The target was a DUF86 domain-containing protein from Planctomycetota, possibly a single domain of the full protein. The site in question was a largely helical surface bearing both charged and hydrophobic side chains.

Target sequence: MPREGSPDRDRIRVQHMLDAARDVMGFVSERTRADLDSDAMLVRAVSHAILEIGEAAARTTDAGRARASHLPWGQIVGMRNVLVHVYWAVDRDRLWRTATEDVPVLVSLLEDATRDWPLEESGPSE

Starting nanobody (VHH): QVQLQESGGGLVQAGGSLRLSCAASGSIISTGSMTWYRQAPGKQREWVATMYRSGSTEYASSVEGRFTLSRDNAKNTVYLQMNSLKPEDTAVYYCNLQRLFQEYWGQGTQVTVSS

The predicted pose of the binder on its target:
Amino acid sequence: MPREGSPDRDRIRVQHMLDAARDVMGFVSERTRADLDSDAMLVRAVSHAILEIGEAAARTTDAGRARASHLPWGQIVGMRNVLVHVYWAVDRDRLWRTATEDVPVLVSLLEDATRDWPLEESGPSE
Amino acid sequence: QVQLQESGGGLVQAGGSLRLSCAASGSIISTGSMTWYRQAPGKQREWVATMYRSGSTEYASSVEGRFTLSRDNAKNTVYLQMNSLKPEDTAVYYCNLQRLFQEYWGQGTQVTVSS
Repeated sequence: MPREGSPDRDRIRVQHMLDAARDVMGFVSERTRADLDSDAMLVRAVSHAILEIGEAAARTTDAGRARASHLPWGQIVGMRNVLVHVYWAVDRDRLWRTATEDVPVLVSLLEDATRDWPLEESGPSE
Repeated sequence: QVQLQESGGGLVQAGGSLRLSCAASGSIISTGSMTWYRQAPGKQREWVATMYRSGSTEYASSVEGRFTLSRDNAKNTVYLQMNSLKPEDTAVYYCNLQRLFQEYWGQGTQVTVSS
């Protein structure tokens, strides 16, 4: 069986997903779709944060995904694929809709998942 | 599986009107954002207008004031009312739904505006 990371780090990966998703919301706050055509730094910042969300999700093990089973894991991992051709105008429409429509829903889902899964697992065994 | 079907295209004289419809299978139109794109032969696909989940709308500058989006959630359909049509609006019009990082496309409907 492949060893793809440690389950005890899965909660940290989920926290990284939440932090990056909140960054996306901050980057597009008070912005418009047209800003993606004139602000290359905004495009790169939003794209990088989306990549971070997808990469953290891809590294979350099956045990972590089962612990936060209401998240749409396959879709979150696949969101990295929206970044192909992100510098073309059509793909910027997809980037904008991802950042302004889908990411806020994901933030709500991640906040619920982390509320039910505290960081301090204490581990006193048993 | 979600399927989108456009209708309402056709031939119209400049200055005329058409209403395009995009109907989705299932009750999903209000759960994502709906976008109309258009593509004329030999040209890149062009964004036309988007209706967000909230119902708010945004339009390309080339169509603002002439095109209007509306939504009928009971019929699971989004409409694009196209007024004051110009020959430059001639294209295949596609609807697109984006929901939870997934995209769904219709097959397109032809709009032809003659002078």

Residues were numbered sequentially along each chain, not by an antibody scheme. Every structure and every judgement of binding came from computation, and none was measured. The starting nanobody could not be placed reliably on the target. Each variant was made from, and compared with, the best design so far, called the template.

## Variant 1: G32A

G32A, applied to CDR1, yielded a binder predicted to be about equivalent to the template. The added methyl group found no consistent partner on the target, and the mutation was not kept.

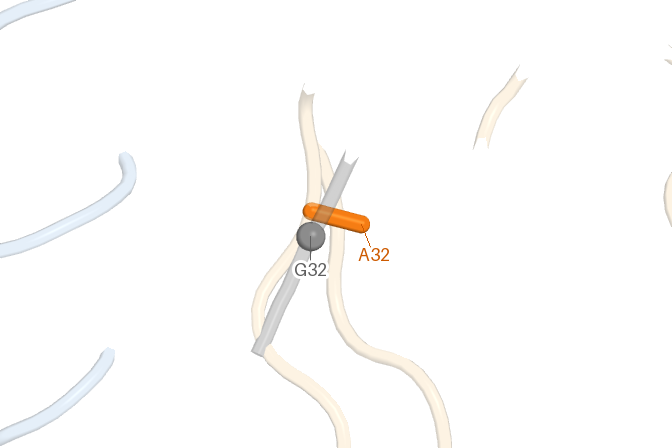
Close-up of G32A, with the old side chain gray and the new one orange; target residues, blue in close-ups, are too distant to be drawn here. In every panel, a dashed line is a polar contact in that particular model; the text goes by what most predictions agree on, which may be fewer bonds.

## Variant 2: N96L+R99D

Introducing N96L+R99D into CDR3 decreased predicted affinity. The pair replaced an amide with a hydrocarbon and reversed a charge. Neither design had a dependable pose, so contacts could not explain the decline, and the template stood.

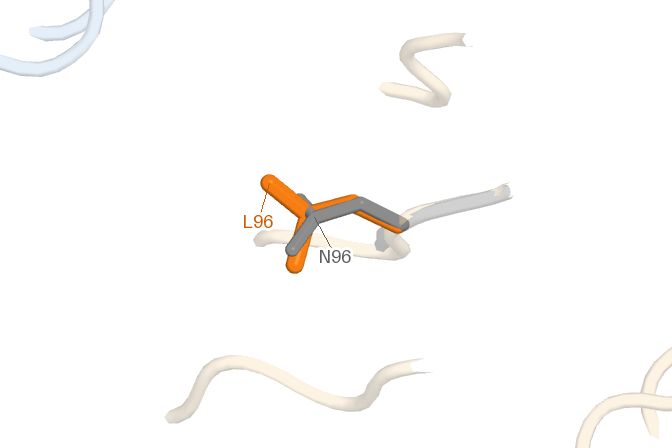
N96L, with the old binder laid onto the new pose and no target residue near enough to draw.

## Variant 3: R99K+Q102V

Once R99K+Q102V was made in CDR3, the modelled interaction was strengthened. The nanobody now took a defined position, with its V102 against target Q75 and its K99 grazing target D102. Valine may have offered a compact packing surface while lysine preserved a positive charge near the aspartate, although this comparison could not separate the two. The variant became the template.

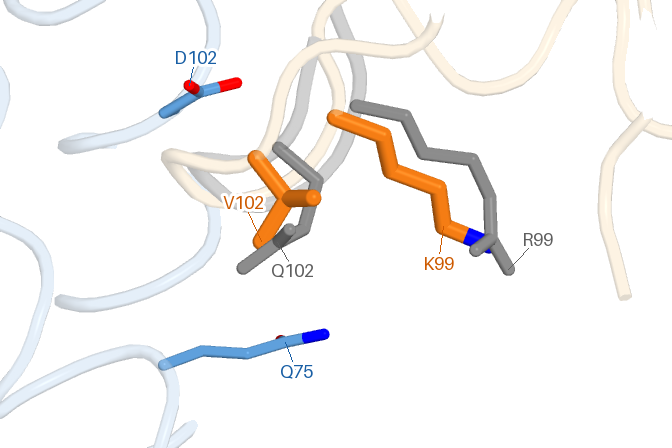
Q102V and R99K with target Q75 and D102.

## Variant 4: Y52L

All told, the Y52L variant was predicted to bind more weakly and was dropped. In the template, this CDR2 tyrosine lay against target W96 and E101; with leucine, the pose became uncertain. A branched aliphatic group apparently could not replace the broad ring and its hydroxyl.

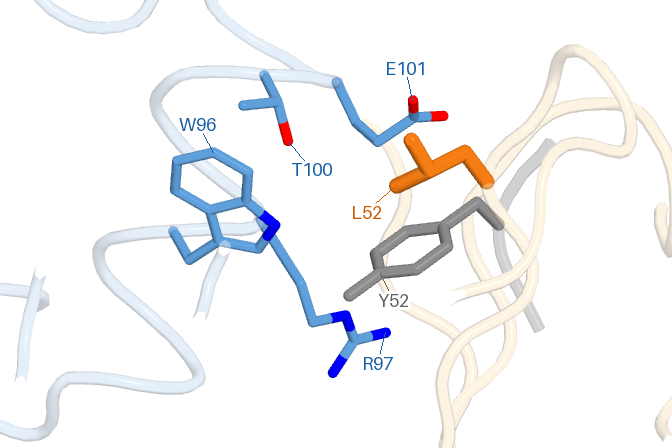
Y52L with target W96, R97, T100 and E101.

## Variant 5: E58D

E58D, applied to CDR2, yielded a far tighter predicted binder and was carried forward. Both glutamate and aspartate rested against target R33, so the contacts alone did not account for the gain. The shorter, less flexible side chain may have held its negative charge more favorably beside the arginine.

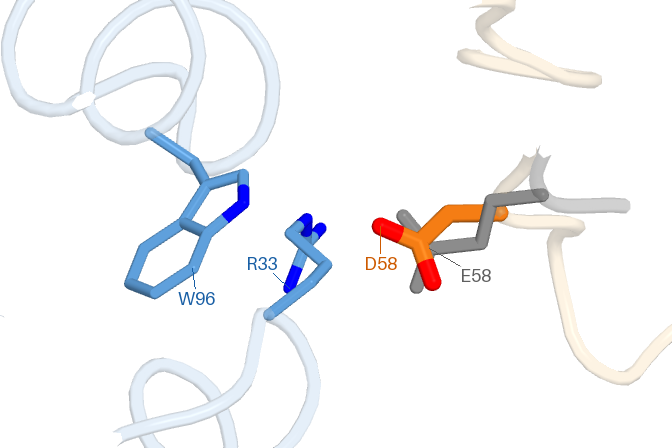
E58D with target R33 and W96.

## Variant 6: V102F+E103R

Introducing V102F+E103R into CDR3 sharply decreased predicted affinity, and the pair was discarded. Binder E103 had formed salt bridges with target R94 and R97, and binder V102 had met target Q75, but the variant had no reliable placement. Repulsion among the arginines was a plausible cause, though the bulkier phenylalanine may also have contributed.

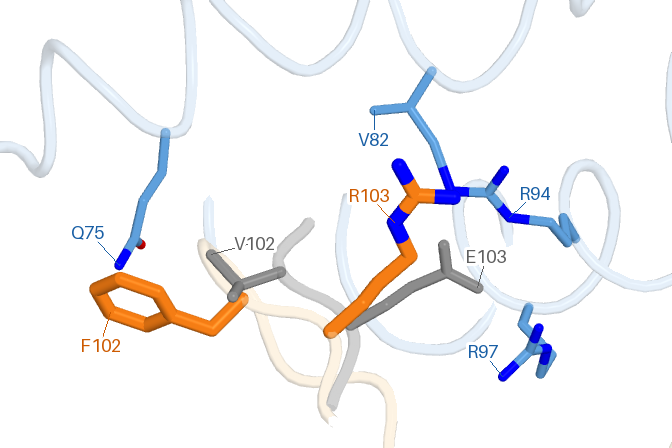
E103R and V102F laid onto the earlier pose, with target Q75, V82, R94 and R97.

## Variant 7: R53M+V102H

Once R53M+V102H was made, the computed interaction was severely undermined. R53 in CDR2 had held target E101 through a salt bridge and backbone hydrogen bonds, and methionine could not supply that charge. In CDR3, histidine put a larger, polar ring where valine had met target Q75. Either change might explain why the pose became uncertain, and neither was kept.

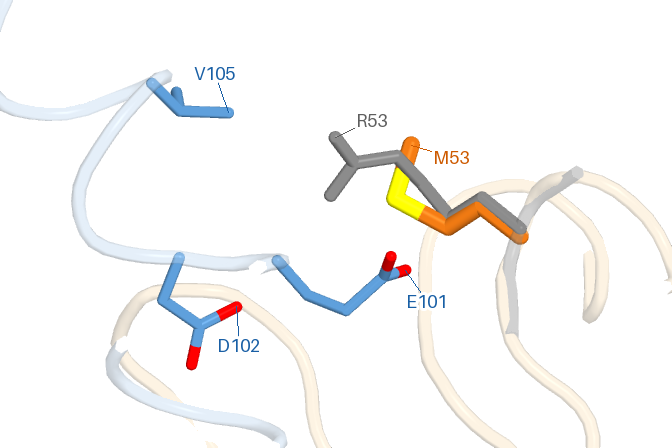
R53M laid onto the earlier pose, with target E101, D102 and V105.

## Variant 8: K99R

Overall, the K99R variant, which restored the starting CDR3 residue, was expected to bind more weakly. Arginine, like lysine, only brushed target D102, but the neighboring binder L100 lost its packing against target P72. Since the charge was unchanged, the larger guanidinium group may have shifted the loop. Lysine was retained.

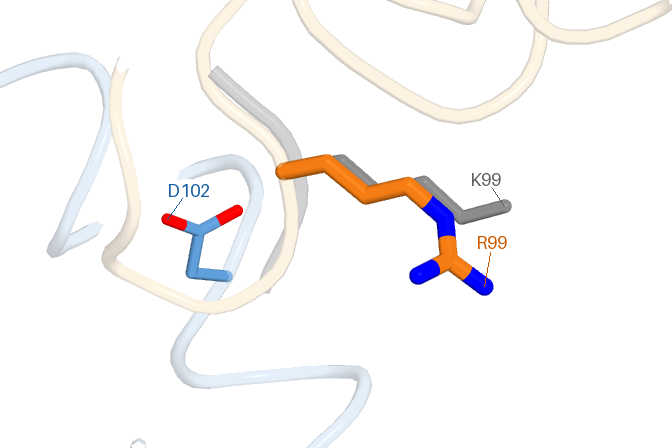
K99R with target D102.

## Variant 9: D58M

D58M, applied to CDR2, yielded a much looser predicted binder and was set aside. Aspartate had sat against target R33, whereas methionine left the complex poorly defined. Together with the glutamate comparison, this suggested a preference for a side chain both short and acidic.

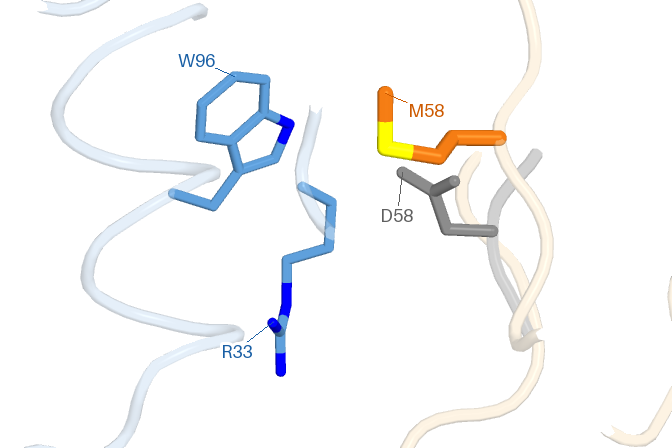
D58M with target R33 and W96.

## Variant 10: Y52N

Introducing Y52N into CDR2 greatly decreased modelled affinity. Asparagine hydrogen-bonded to target E101 but gave up the tyrosine's packing against target W96. Binder S33 and T50 also lost their packing with target R97, and framework Y37 its hydrogen bond to target D93. A new backbone hydrogen bond from binder F101 to target R94 evidently did not compensate, and tyrosine stayed.

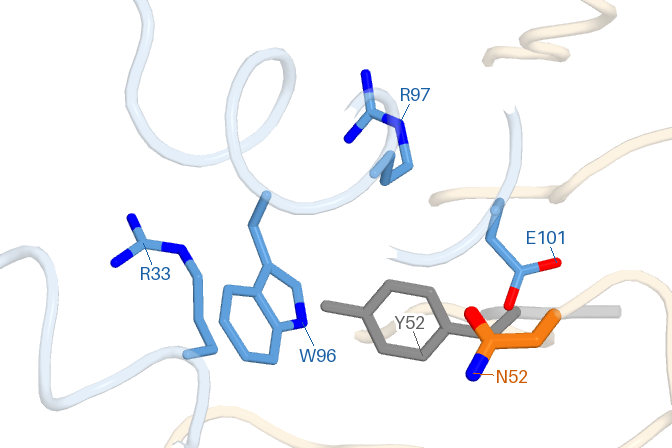
Y52N with target R33, W96, R97 and E101.

## Variant 11: Y52P+D58G

With Y52P+D58G in place, the predicted interaction was heavily undermined. CDR2 lost both the ring that met target W96 and E101 and the aspartate beside target R33, and no trustworthy pose remained. Rigid proline and flexible glycine could also have altered the backbone. The template was unchanged.

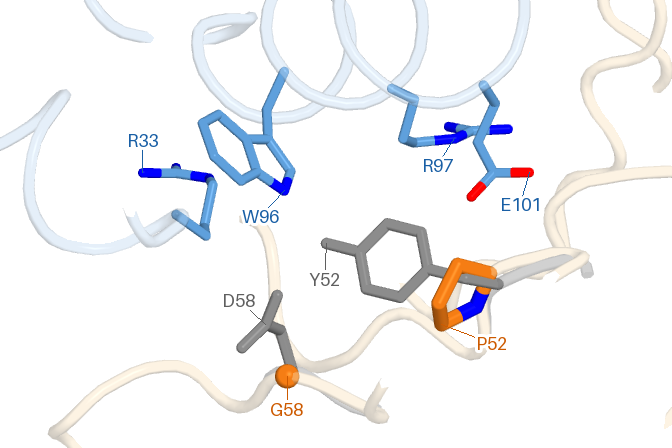
Y52P and D58G with target R33, W96, R97 and E101.

## Variant 12: N96T+F101A

All told, the N96T+F101A variant was computed to bind far more weakly and was rejected. F101 in CDR3 had nestled among target M79, T98, D102, V103 and L106; alanine packed only against M79, although its backbone hydrogen-bonded to target R94 and D102. Threonine lost the hydrogen bond that binder N96 had made to target R97, and binder Y37 parted from target D93. Uncovering the largely hydrophobic patch was probably costly, but neither mutation was tested alone.

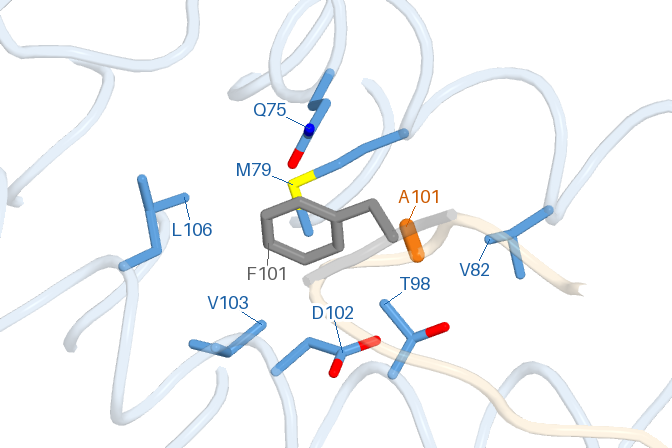
F101A with target Q75, M79, V82, T98, D102, V103 and L106.

## Variant 13: G32A

G32A, applied to the current template, yielded a tighter predicted binder and was adopted. The CDR1 glycine had only skimmed target E101, and alanine made no lasting target contact. Elsewhere, binder F101 gained a backbone hydrogen bond to target R94, while binder T50 eased away from target R97. The benefit seemed indirect, perhaps from a stiffer loop. The same mutation had been neutral in the starting design, so its value apparently depended on the intervening changes.

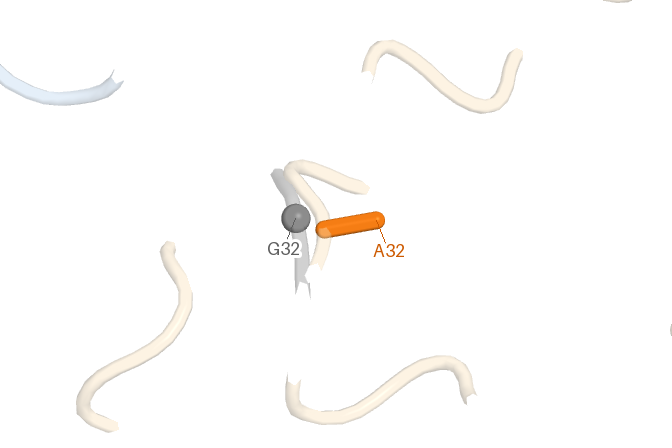
G32A, with no target residue within drawing distance.

## Variant 14: T50Y

Introducing T50Y into CDR2 decreased expected affinity by a wide margin. Tyrosine packed against target R97, which threonine had scarcely reached, but binder S33 lost its packing with that arginine, and binder Y37 lost both its hydrogen bond and its packing with target D93. The large ring probably displaced its neighbors, and threonine was kept.

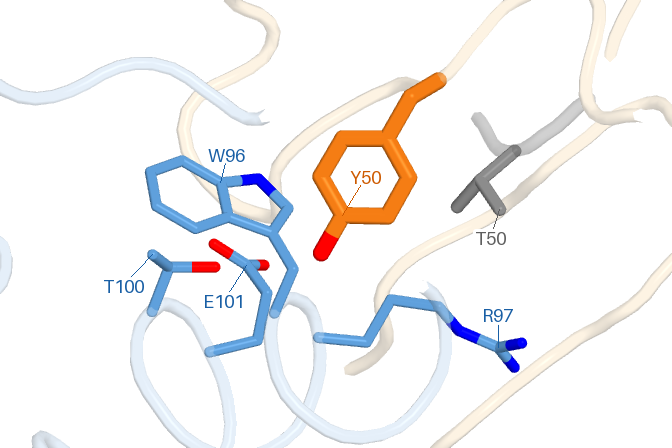
T50Y with target W96, R97, T100 and E101.

## Variant 15: I29V

Once I29V was made in CDR1, the modelled interaction was weakened. Neither side chain engaged the target consistently. Binder T50 regained packing with target R97, but binder Y52 and F101 lost theirs with target R97 and V103, respectively. Removing a methyl group may have altered the nanobody's internal packing, so the effect was presumably indirect. Isoleucine remained.

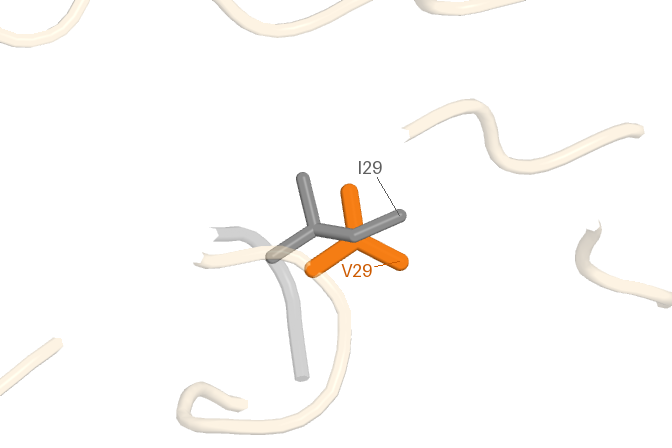
I29V, with no target residue close enough to show.

## Variant 16: Y52V

Overall, the Y52V variant was predicted to bind much more weakly and was not kept. The CDR2 tyrosine had hydrogen-bonded to target W96 and lain against target W96, R97 and E101, whereas valine reached only E101. Binder S33 and Y37 also lost contacts with target R97 and D93, respectively. Asparagine had caused similar losses, suggesting that the ring helped seat this whole face.

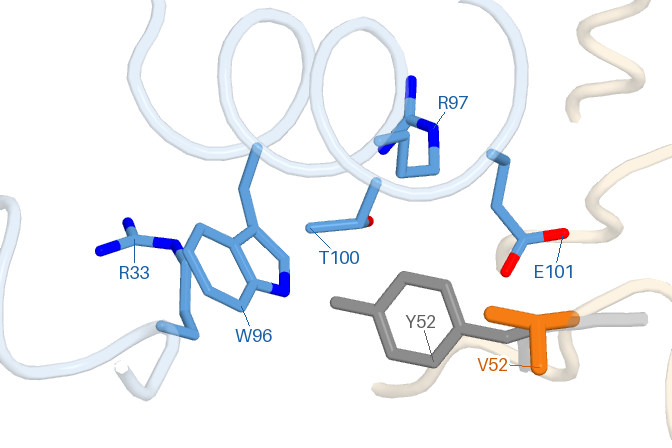
Y52V with target R33, W96, R97, T100 and E101.

## Final design and target preferences

The best design carried G32A+E58D+R99K+Q102V. It had a confidently modelled interface and was predicted to bind far more strongly than the starting nanobody.

Final sequence: QVQLQESGGGLVQAGGSLRLSCAASGSIISTASMTWYRQAPGKQREWVATMYRSGSTDYASSVEGRFTLSRDNAKNTVYLQMNSLKPEDTAVYYCNLQKLFVEYWGQGTQVTVSS

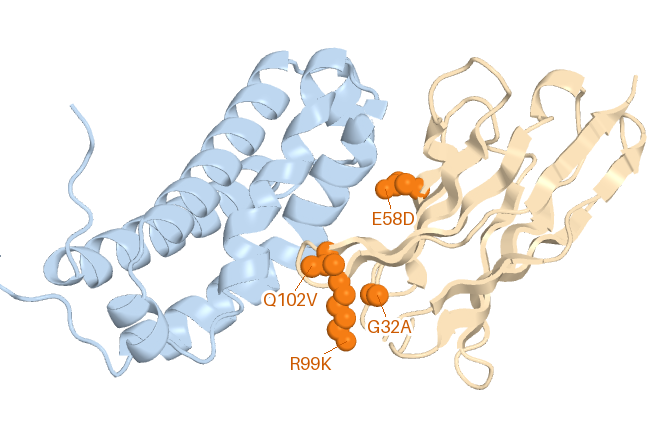
The final complex, with the target pale blue, the binder pale orange and the side chains that differ from the start as orange spheres.

The predictions favored a binder that combined aromatic packing with complementary charges. Binder F101 covered the patch around target M79, V103 and L106, flanked by binder L100 on target P72 and V105 and binder V102 on target Q75. Binder Y52, beside target W96, outperformed every replacement tried.

Around these residues, the favored design set its acidic D58 and E103 against target R33 and R94/R97, respectively, and its basic R45 and R53 against target D91 and E101. The polar binder residues T35, Y37, N96 and Q98 hydrogen-bonded to target R97, while framework Y37 and W47 covered target D93. Several of these roles rested on the modelled structure or on paired mutations alone.

The predictions also favored aspartate over glutamate at binder position 58, lysine over arginine at 99, isoleucine over valine at 29 and, once the interface was established, alanine at 32. They disfavored removing the ring at 52, removing the acid at 58 and adding a bulky ring at 50. Less directly, the paired mutations argued against neutralizing binder R53, truncating F101, enlarging V102 or reversing the charge of E103.